Researcher: The target is an Escherichia coli protein of the YhcH/YjgK/YiaL family, and the binder is a 68-residue minibinder.

Target sequence: MFTSKLNEINKFKFIDRDLLAIIDFSRKLIINCQDTGKYDINEDAFIIIADDYTDAPDKKKWEVHEQYIDIQILLSGREYIGFTNSSMVVEENYLNEKDIAFGSIQSNENILLLEPGELAIFYPGEPHRPLCSKGKRELVKKAIVKVHKRVLDK

Starting binder: QEEYDPKRLRKKKAFFAAFAANVKDSGDPKSEKKKERLVKVFDDLKKNGEIYTITFRELFKLFLKAVQ

Co-folded model of the target and the binder:
């Protein structure tokens, strides 16, 4: 898991340059349009811009992906995202169909606060629980950039 | 009706703007010519009505070719 401001991420030279290029293209696109929907960038990447509601963490599911890198960008509102170094116990498996599984964790839960203009990167195999609040439902706008892991194969 | 959705044209304009910004940021000595080709491709699509029917994947390929 990695987190940064969207406009400052390019200074981190250890991040794969093709991944950074896709994130920077996504930033330029988002500056010009935040209409909800799916934006296919190229054969390796797409963006979903969505309005959604946060809620109490116990009402939100832990999820994991195996094929796509998951880049969560907050555009407006306030979002807490659970993350962990522990393995997720899979309860609902849609990895073959949709590259997503849902489940639960038993320990080592951490929480990240995103503010507008910040992002978090979740690599394949990293459980996360997005759309959490500190109790009350809040409206957020977010961009989710999906980048296929093959981009990292050099 | 879906093909003439103004929201979809706005998204395609944002796609164009992102490519234009990349050409500007590249520092390439040919950047002005690449921008001219990019503008021409986008204008031609608008004039012939194909901008409403072209997919984002097809649009990406055309823009990428224009800036090579």
């Amino acid at each position: 898991m990695f987190t940064s401001k969207l406009n400052e991420i390019n200074k981190f030279k250890f991040i794969d340059r093709d991944l950074l290029a896709i994130i920077d293209f996504s930033r330029k696109l988002i500056i010009n349009c935040q209409d909800t929907g799916k934006y296919d960038i190229n054969e390796d990447a797409f963006i979903i811009i969505a309005d959604d509601y946060t809620d109490a963490p116990d009402k939100k599911k832990w999820e994991v992906h195996e094929q796509y890198i998951d880049i969560q960008i907050l555009l407006s509102g306030r979002e807490y995202i659970g993350f962990t170094n522990s393995s997720m116990v899979v309860e609902e498996n849609y990895l073959n169909e949709k590259d997503i599984a849902f489940g639960s964790i038993q320990s080592n839960e951490n929480i990240l606060l995103l503010e507008p203009g910040e992002l978090a990167i979740f690599y394949p195999g990293e459980p996360h629980r997005p759309l959490c609040s500190k109790g009350k439902r809040e409206l957020v706008k977010k961009a989710i950039v999906k980048v296929h892991k093959r981009v990292l194969d050099k | 009706q879906e093909e003439y959705d103004p929201k979809r044209l706005r998204k395609k304009k944002a796609f164009f703007a992102a490519f234009a910004a990349n050409v500007k940021d590249s520092g390439d000595p040919k950047s002005e010519k690449k921008k001219e080709r990019l503008v021409k491709v986008f204008d031609d699509l608008k004039k012939n009505g194909e901008i409403y029917t072209i997919t984002f994947r097809e649009l990406f390929k055309l823009f990428l070719k224009a800036v090579q």

Where do they meet?

Modeller: The target offers a helical face with Asp24, Phe25, Lys28, Leu29 and Asn32, a loop with Cys33, Asp35 and Thr36, and a strand from Gly37 to Asn42. The binder mainly uses helix 1, with help from helix 3. All structures and outcomes here are computed, and no affinity is measured.

Researcher: Edits are always to the binder. What do p.Ala14Phe, p.Ala18Phe and p.Arg57Tyr do to the starting design?

Modeller: They are predicted to destabilize the complex severely, leaving no reliable placement. In helix 1, Ala14 lay against target Asn32, and Ala18 against target Phe25, Lys28 and Leu29. Arg57, in helix 3, only grazed the target. The new rings may crowd helix 1 away, but no edit is isolated.

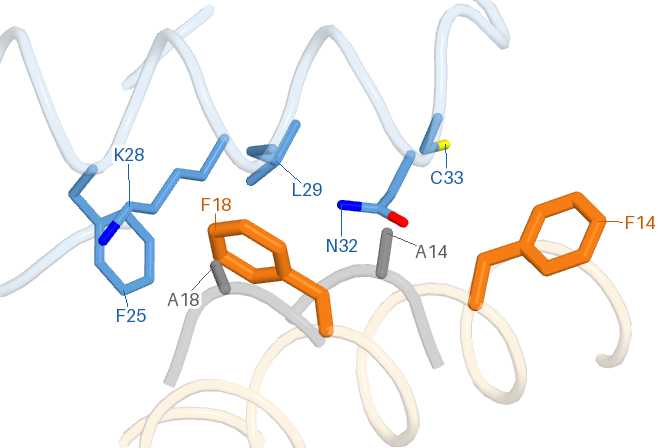
Edits p.Ala14Phe and p.Ala18Phe near target Phe25, Lys28, Leu29 and Asn32, with old side chains gray, new ones orange and target residues blue. In every panel, a dashed line is a polar contact in that particular model; some don't hold up in repeat predictions, and the text doesn't count them.

Researcher: What about p.Ala17Leu, p.Ala21Glu and p.Lys24Leu, all in helix 1?

Modeller: This mutant is a better predicted binder and becomes the current lead. Leu17 keeps the alanine's contact with target Asn32, and Glu21 keeps that with target Lys28, whose charge it may complement. Binder position 24 has no lasting contact either way. Meanwhile binder Phe56 gains target Tyr39, and binder Phe60 loses target Ile41. The credit can't be divided.

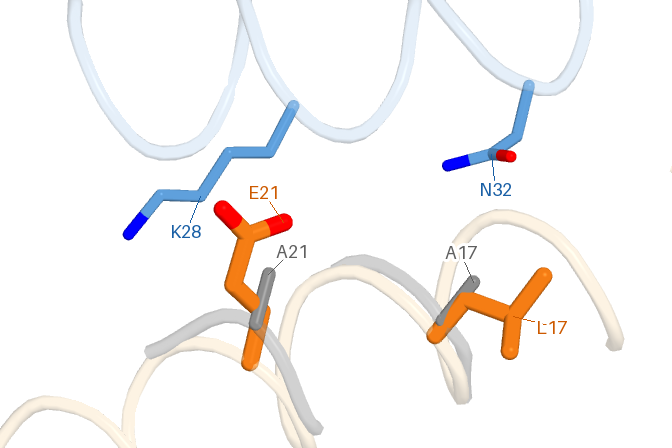
Edits p.Ala21Glu and p.Ala17Leu with target Lys28 and Asn32.

Researcher: And p.Leu17Gln with p.Glu21Asp?

Modeller: The pair is predicted to destabilize the complex, so the current lead stands. The two positions still meet target Asn32 and Lys28 respectively, so the contacts don't explain the loss.

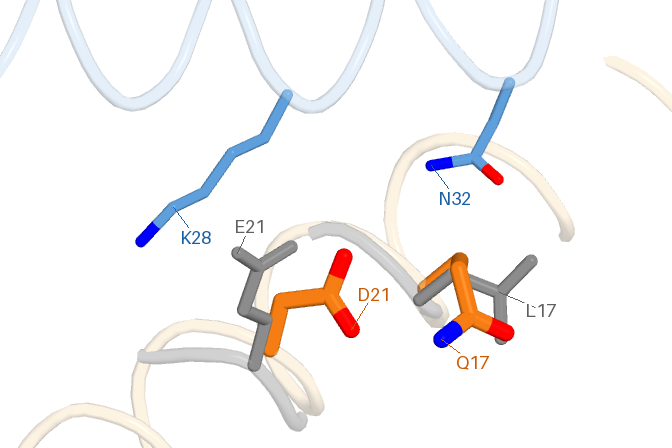
Edits p.Glu21Asp and p.Leu17Gln with target Lys28 and Asn32.

Researcher: How do p.Lys11Ile and p.Phe56Tyr fare?

Modeller: They give a much poorer predicted binder, with no dependable pose. Lys11, in helix 1, hydrogen-bonded to the backbone of target Thr36, which isoleucine's side chain cannot do. Phe56, in helix 3, rested against target Tyr39 and Asp40, where an added hydroxyl might not fit. Either edit could be responsible.

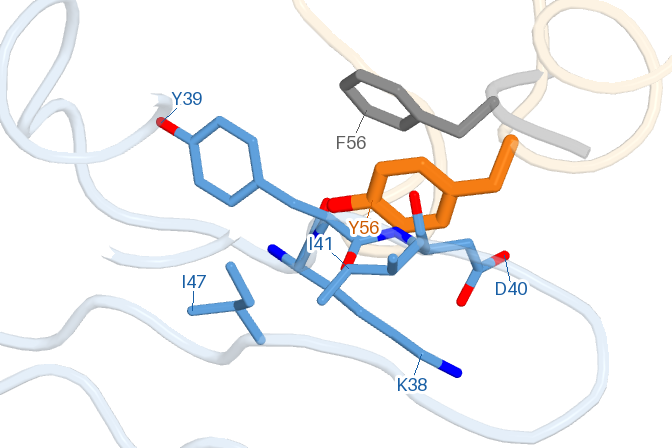
Edit p.Phe56Tyr, laid onto the earlier design's pose, near target Lys38, Tyr39, Asp40 and Ile41.

Researcher: What happens with p.Arg10Tyr, p.Phe15Trp and p.Leu17Tyr in helix 1?

Modeller: The complex is predicted to be greatly destabilized, and its arrangement becomes uncertain. Tyrosine cannot reproduce Arg10's salt bridge to target Asp35. Larger rings also replace Phe15, against target Phe25 and Leu29, and Leu17, against target Asn32. Lost charge and crowding are both plausible causes.

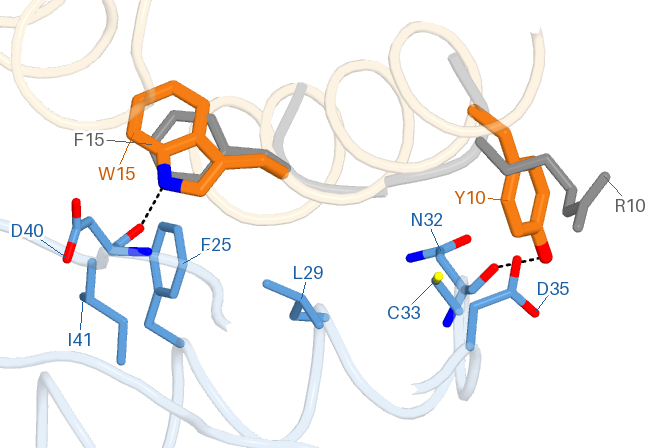
Edits p.Phe15Trp and p.Arg10Tyr near target Phe25, Leu29 and Asp35.

Researcher: And p.Asp25Glu alone?

Modeller: It is predicted to stabilize the complex substantially, and this mutant becomes the current lead. Both acids at this helix 1 position form a salt bridge with target Lys28. Glutamate's extra methylene may allow better geometry, even though it sits near the like charge of target Asp24.

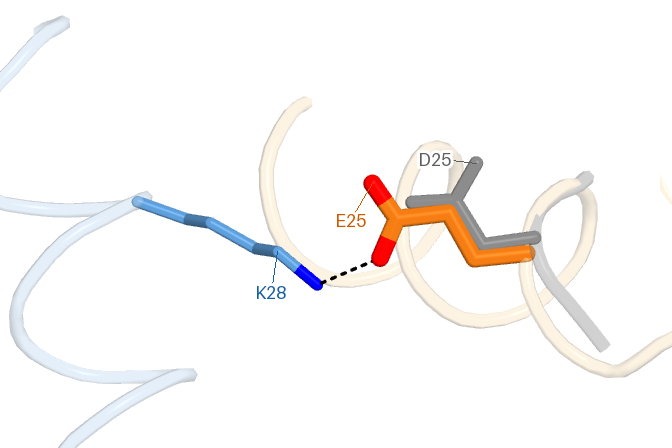
Edit p.Asp25Glu with target Lys28.

Researcher: What does p.Phe56Arg do?

Modeller: It makes a far poorer predicted binder. Arginine gains a salt bridge to target Asp40 and a hydrogen bond to the backbone of target Lys38, but gives up the phenylalanine's contact with target Tyr39. The inference is that a nonpolar ring is worth more here than those polar bonds.

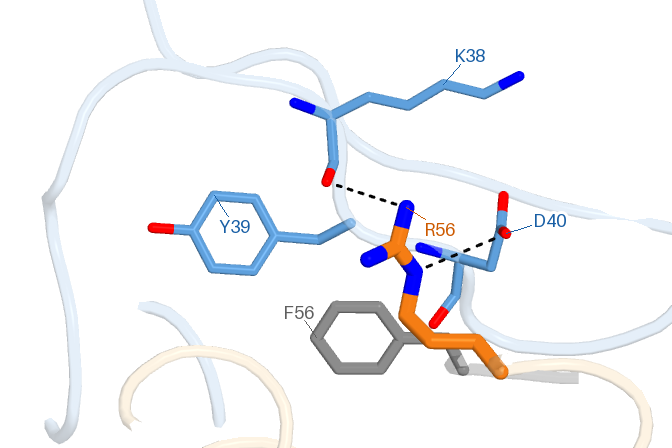
Edit p.Phe56Arg with target Lys38, Tyr39 and Asp40.

Researcher: And p.Ala14Leu?

Modeller: A large destabilization is predicted, with no trustworthy pose. Ala14 was nestled against target Asn32 and Cys33. This single edit suggests there is little room there, which also fits the mutant carrying phenylalanine at this position.

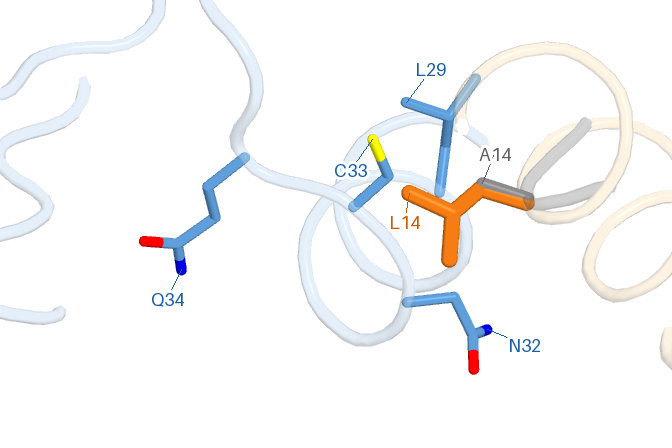
Edit p.Ala14Leu, laid onto the earlier design's pose, near target Leu29, Asn32 and Cys33.

Researcher: How about p.Ala18Val with p.Glu25Gln?

Modeller: That is a poorer predicted binder. Val18 keeps the alanine's neighbours, target Phe25, Lys28 and Leu29. Neutral Gln25 only brushes Lys28, where glutamate made a salt bridge. The lost charge is a likely cause, though valine's branching could also cost something in a helix.

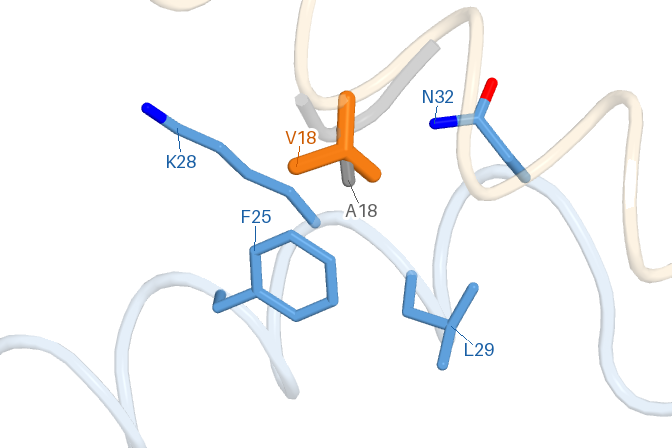
Edit p.Ala18Val with target Phe25, Lys28, Leu29 and Asn32.

Researcher: And p.Arg10Lys, p.Phe15Tyr and p.Glu25Gln together?

Modeller: They are predicted to destabilize the complex markedly. Lys10 retains the bridge to target Asp35 and adds contact with target Cys33. Tyr15 keeps target Leu29 and hydrogen-bonds to the backbone of target Asp40, but leaves target Phe25. Gln25 has a hydrogen bond to target Lys28 in place of the bridge. Binder Phe60 regains target Ile41, while binder Phe56 loses Asp40. The new contacts apparently don't repay the lost ones.

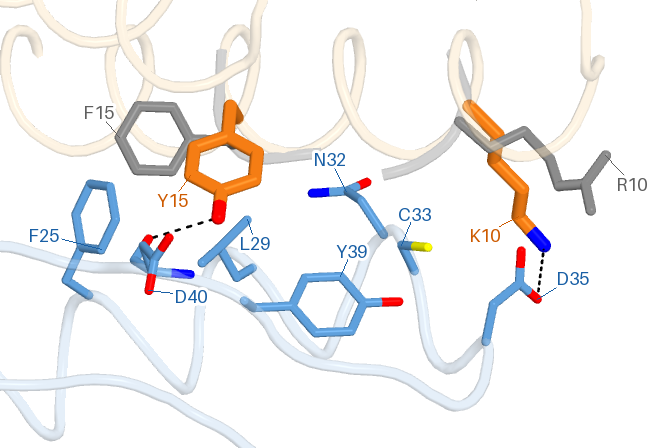
Edits p.Phe15Tyr and p.Arg10Lys with target Phe25, Leu29, Cys33, Asp35 and Asp40.

Researcher: What comes of p.Lys11Gln with p.Glu50Arg?

Modeller: A better predicted binder, which takes over as the current lead. Gln11 loses lysine's contact with target Asp35, but keeps the Thr36 backbone bond and adds a hydrogen bond to target Tyr39, which it still lies against. Binder position 50, in a loop, stays clear of the target. The amide may explain the gain, although a charge effect from Arg50 isn't excluded.

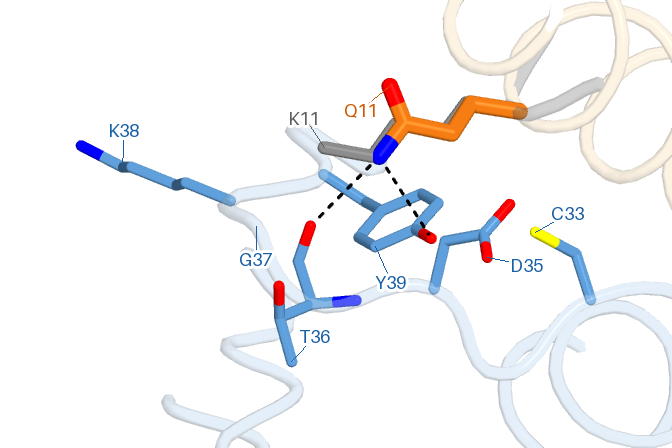
Edit p.Lys11Gln with target Asp35, Thr36 and Tyr39.

Researcher: And p.Glu3Ala?

Modeller: Predicted stability is essentially unchanged, and the edit isn't kept. Neither side chain at this loop position engages the target consistently.

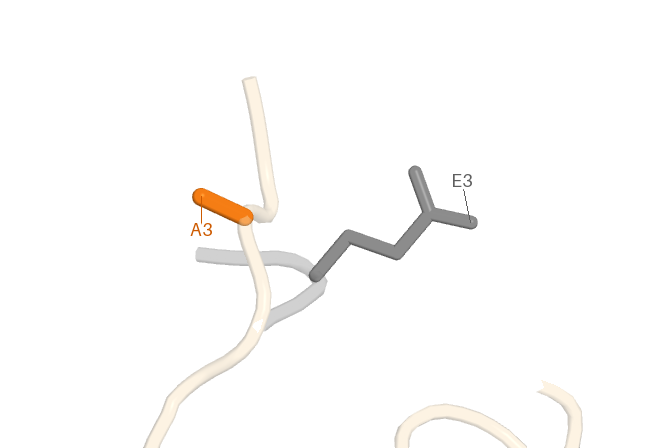
Edit p.Glu3Ala, with no target residue close enough to draw.

Researcher: What about p.Gln11Leu, p.Ala14Tyr and p.Phe15Arg?

Modeller: This mutant is a far poorer predicted binder and can't be placed reliably. Leucine cannot make Gln11's side-chain hydrogen bonds, tyrosine adds bulk where Ala14 met target Leu29, Asn32 and Cys33, and arginine brings charge where Phe15 met target Phe25, Leu29 and Ile41. Any of these might suffice.

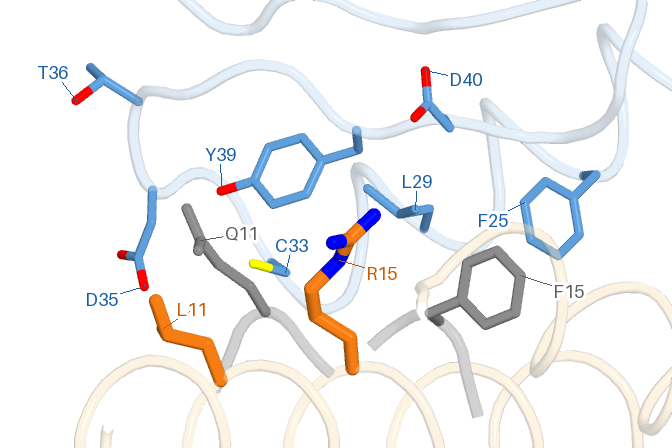
Edits p.Phe15Arg and p.Gln11Leu near target Phe25, Leu29, Thr36 and Tyr39.

Researcher: And p.Arg10Leu with p.Phe56Tyr?

Modeller: They are predicted to destabilize the complex heavily, leaving the pose unresolved. Leucine has no charge to pair with target Asp35, and tyrosine alters the ring beside target Tyr39 and Asp40. Both mutants with Tyr56 fare badly, but each also removes a polar contact elsewhere, so the hydroxyl's own cost is unknown.

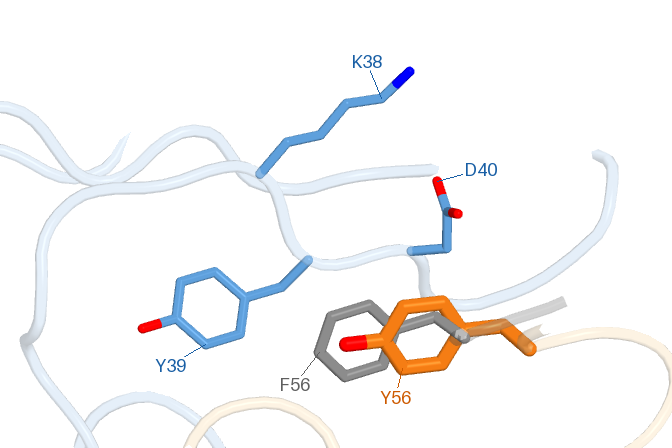
Edit p.Phe56Tyr near target Lys38, Tyr39 and Asp40.

Researcher: How do p.Glu32Ala, p.Lys47Ala and p.Phe60Lys compare?

Modeller: The set is predicted to stabilize the complex and is carried into the current lead. Binder positions 32 and 47, in helix 2, make no sustained target contact. In helix 3, Phe60 lay against target Asn42, whereas Lys60 only skims Ile41 and Asn42. Binder Phe19 also loses target Phe25. These contacts don't account for the improvement.

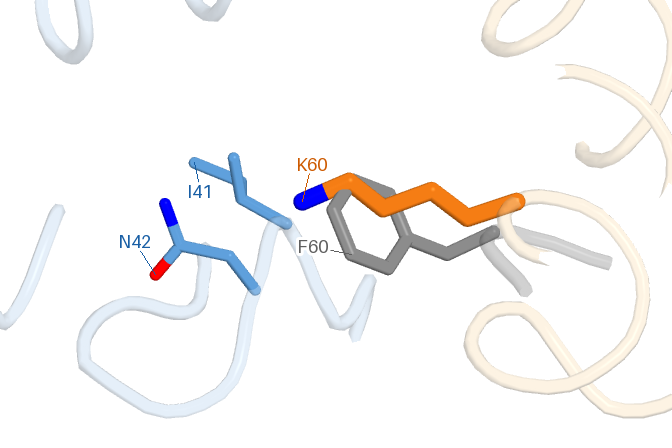
Edit p.Phe60Lys with target Ile41 and Asn42.

Researcher: And p.Lys13Arg, p.Asn22Thr and p.Asp44Ser?

Modeller: Predicted binding is about the same, so the current lead stays. In helix 1, Thr22 hydrogen-bonds to target Lys28 as asparagine did. Binder positions 13 and 44 have no regular target partner before or after.

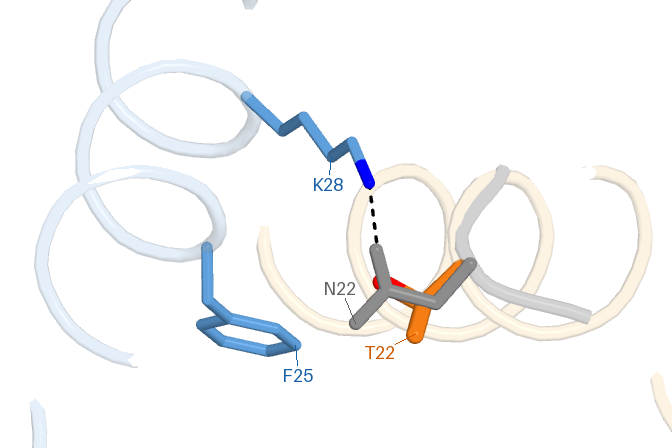
Edit p.Asn22Thr with target Phe25 and Lys28.

Researcher: Which design is best overall?

Modeller: The current lead, a far better predicted binder than the start, with a confidently modelled interface. It carries p.Lys11Gln, p.Ala17Leu, p.Ala21Glu, p.Lys24Leu, p.Asp25Glu, p.Glu32Ala, p.Lys47Ala, p.Glu50Arg and p.Phe60Lys.

Final binder: QEEYDPKRLRQKKAFFLAFAENVLESGDPKSAKKKERLVKVFDDLKANGRIYTITFRELKKLFLKAVQ

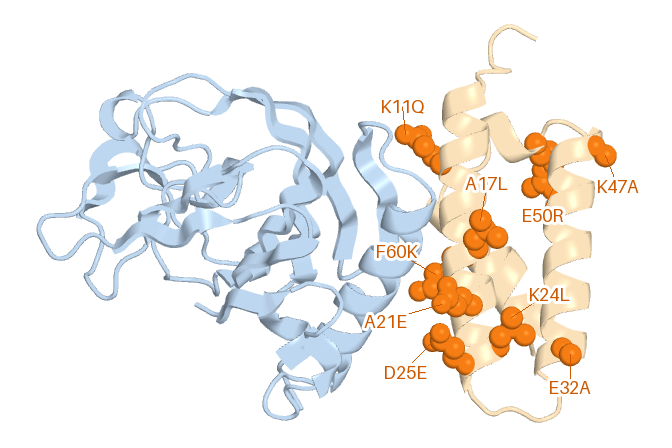
The whole final complex, with the target pale blue, the binder pale orange and side chains that differ from the start as orange spheres.

Researcher: So what does this target want from a binder?

Modeller: The predictions favor polar partners for target Lys28: above all glutamate at binder position 25, accompanied by Glu21 and a hydrogen-bonding residue at 22. At the target's loop, binder Arg10 pairs with Asp35, while Lys7 and Gln11 hydrogen-bond to Thr36. Between these sites, the predictions favor alanine at binder positions 14 and 18, with Phe15 against target Phe25 and Leu29, and Leu17 against target Asn32. Binder Phe56 covers target Tyr39 and Asp40, while the ring at 60 appears dispensable.

The clearest things to avoid are bulk at binder position 14 and arginine at 56. On weaker evidence, from combined edits, the predictions also disfavor neutralizing 10 or 25, making 11 hydrophobic, enlarging 18 and replacing Phe15.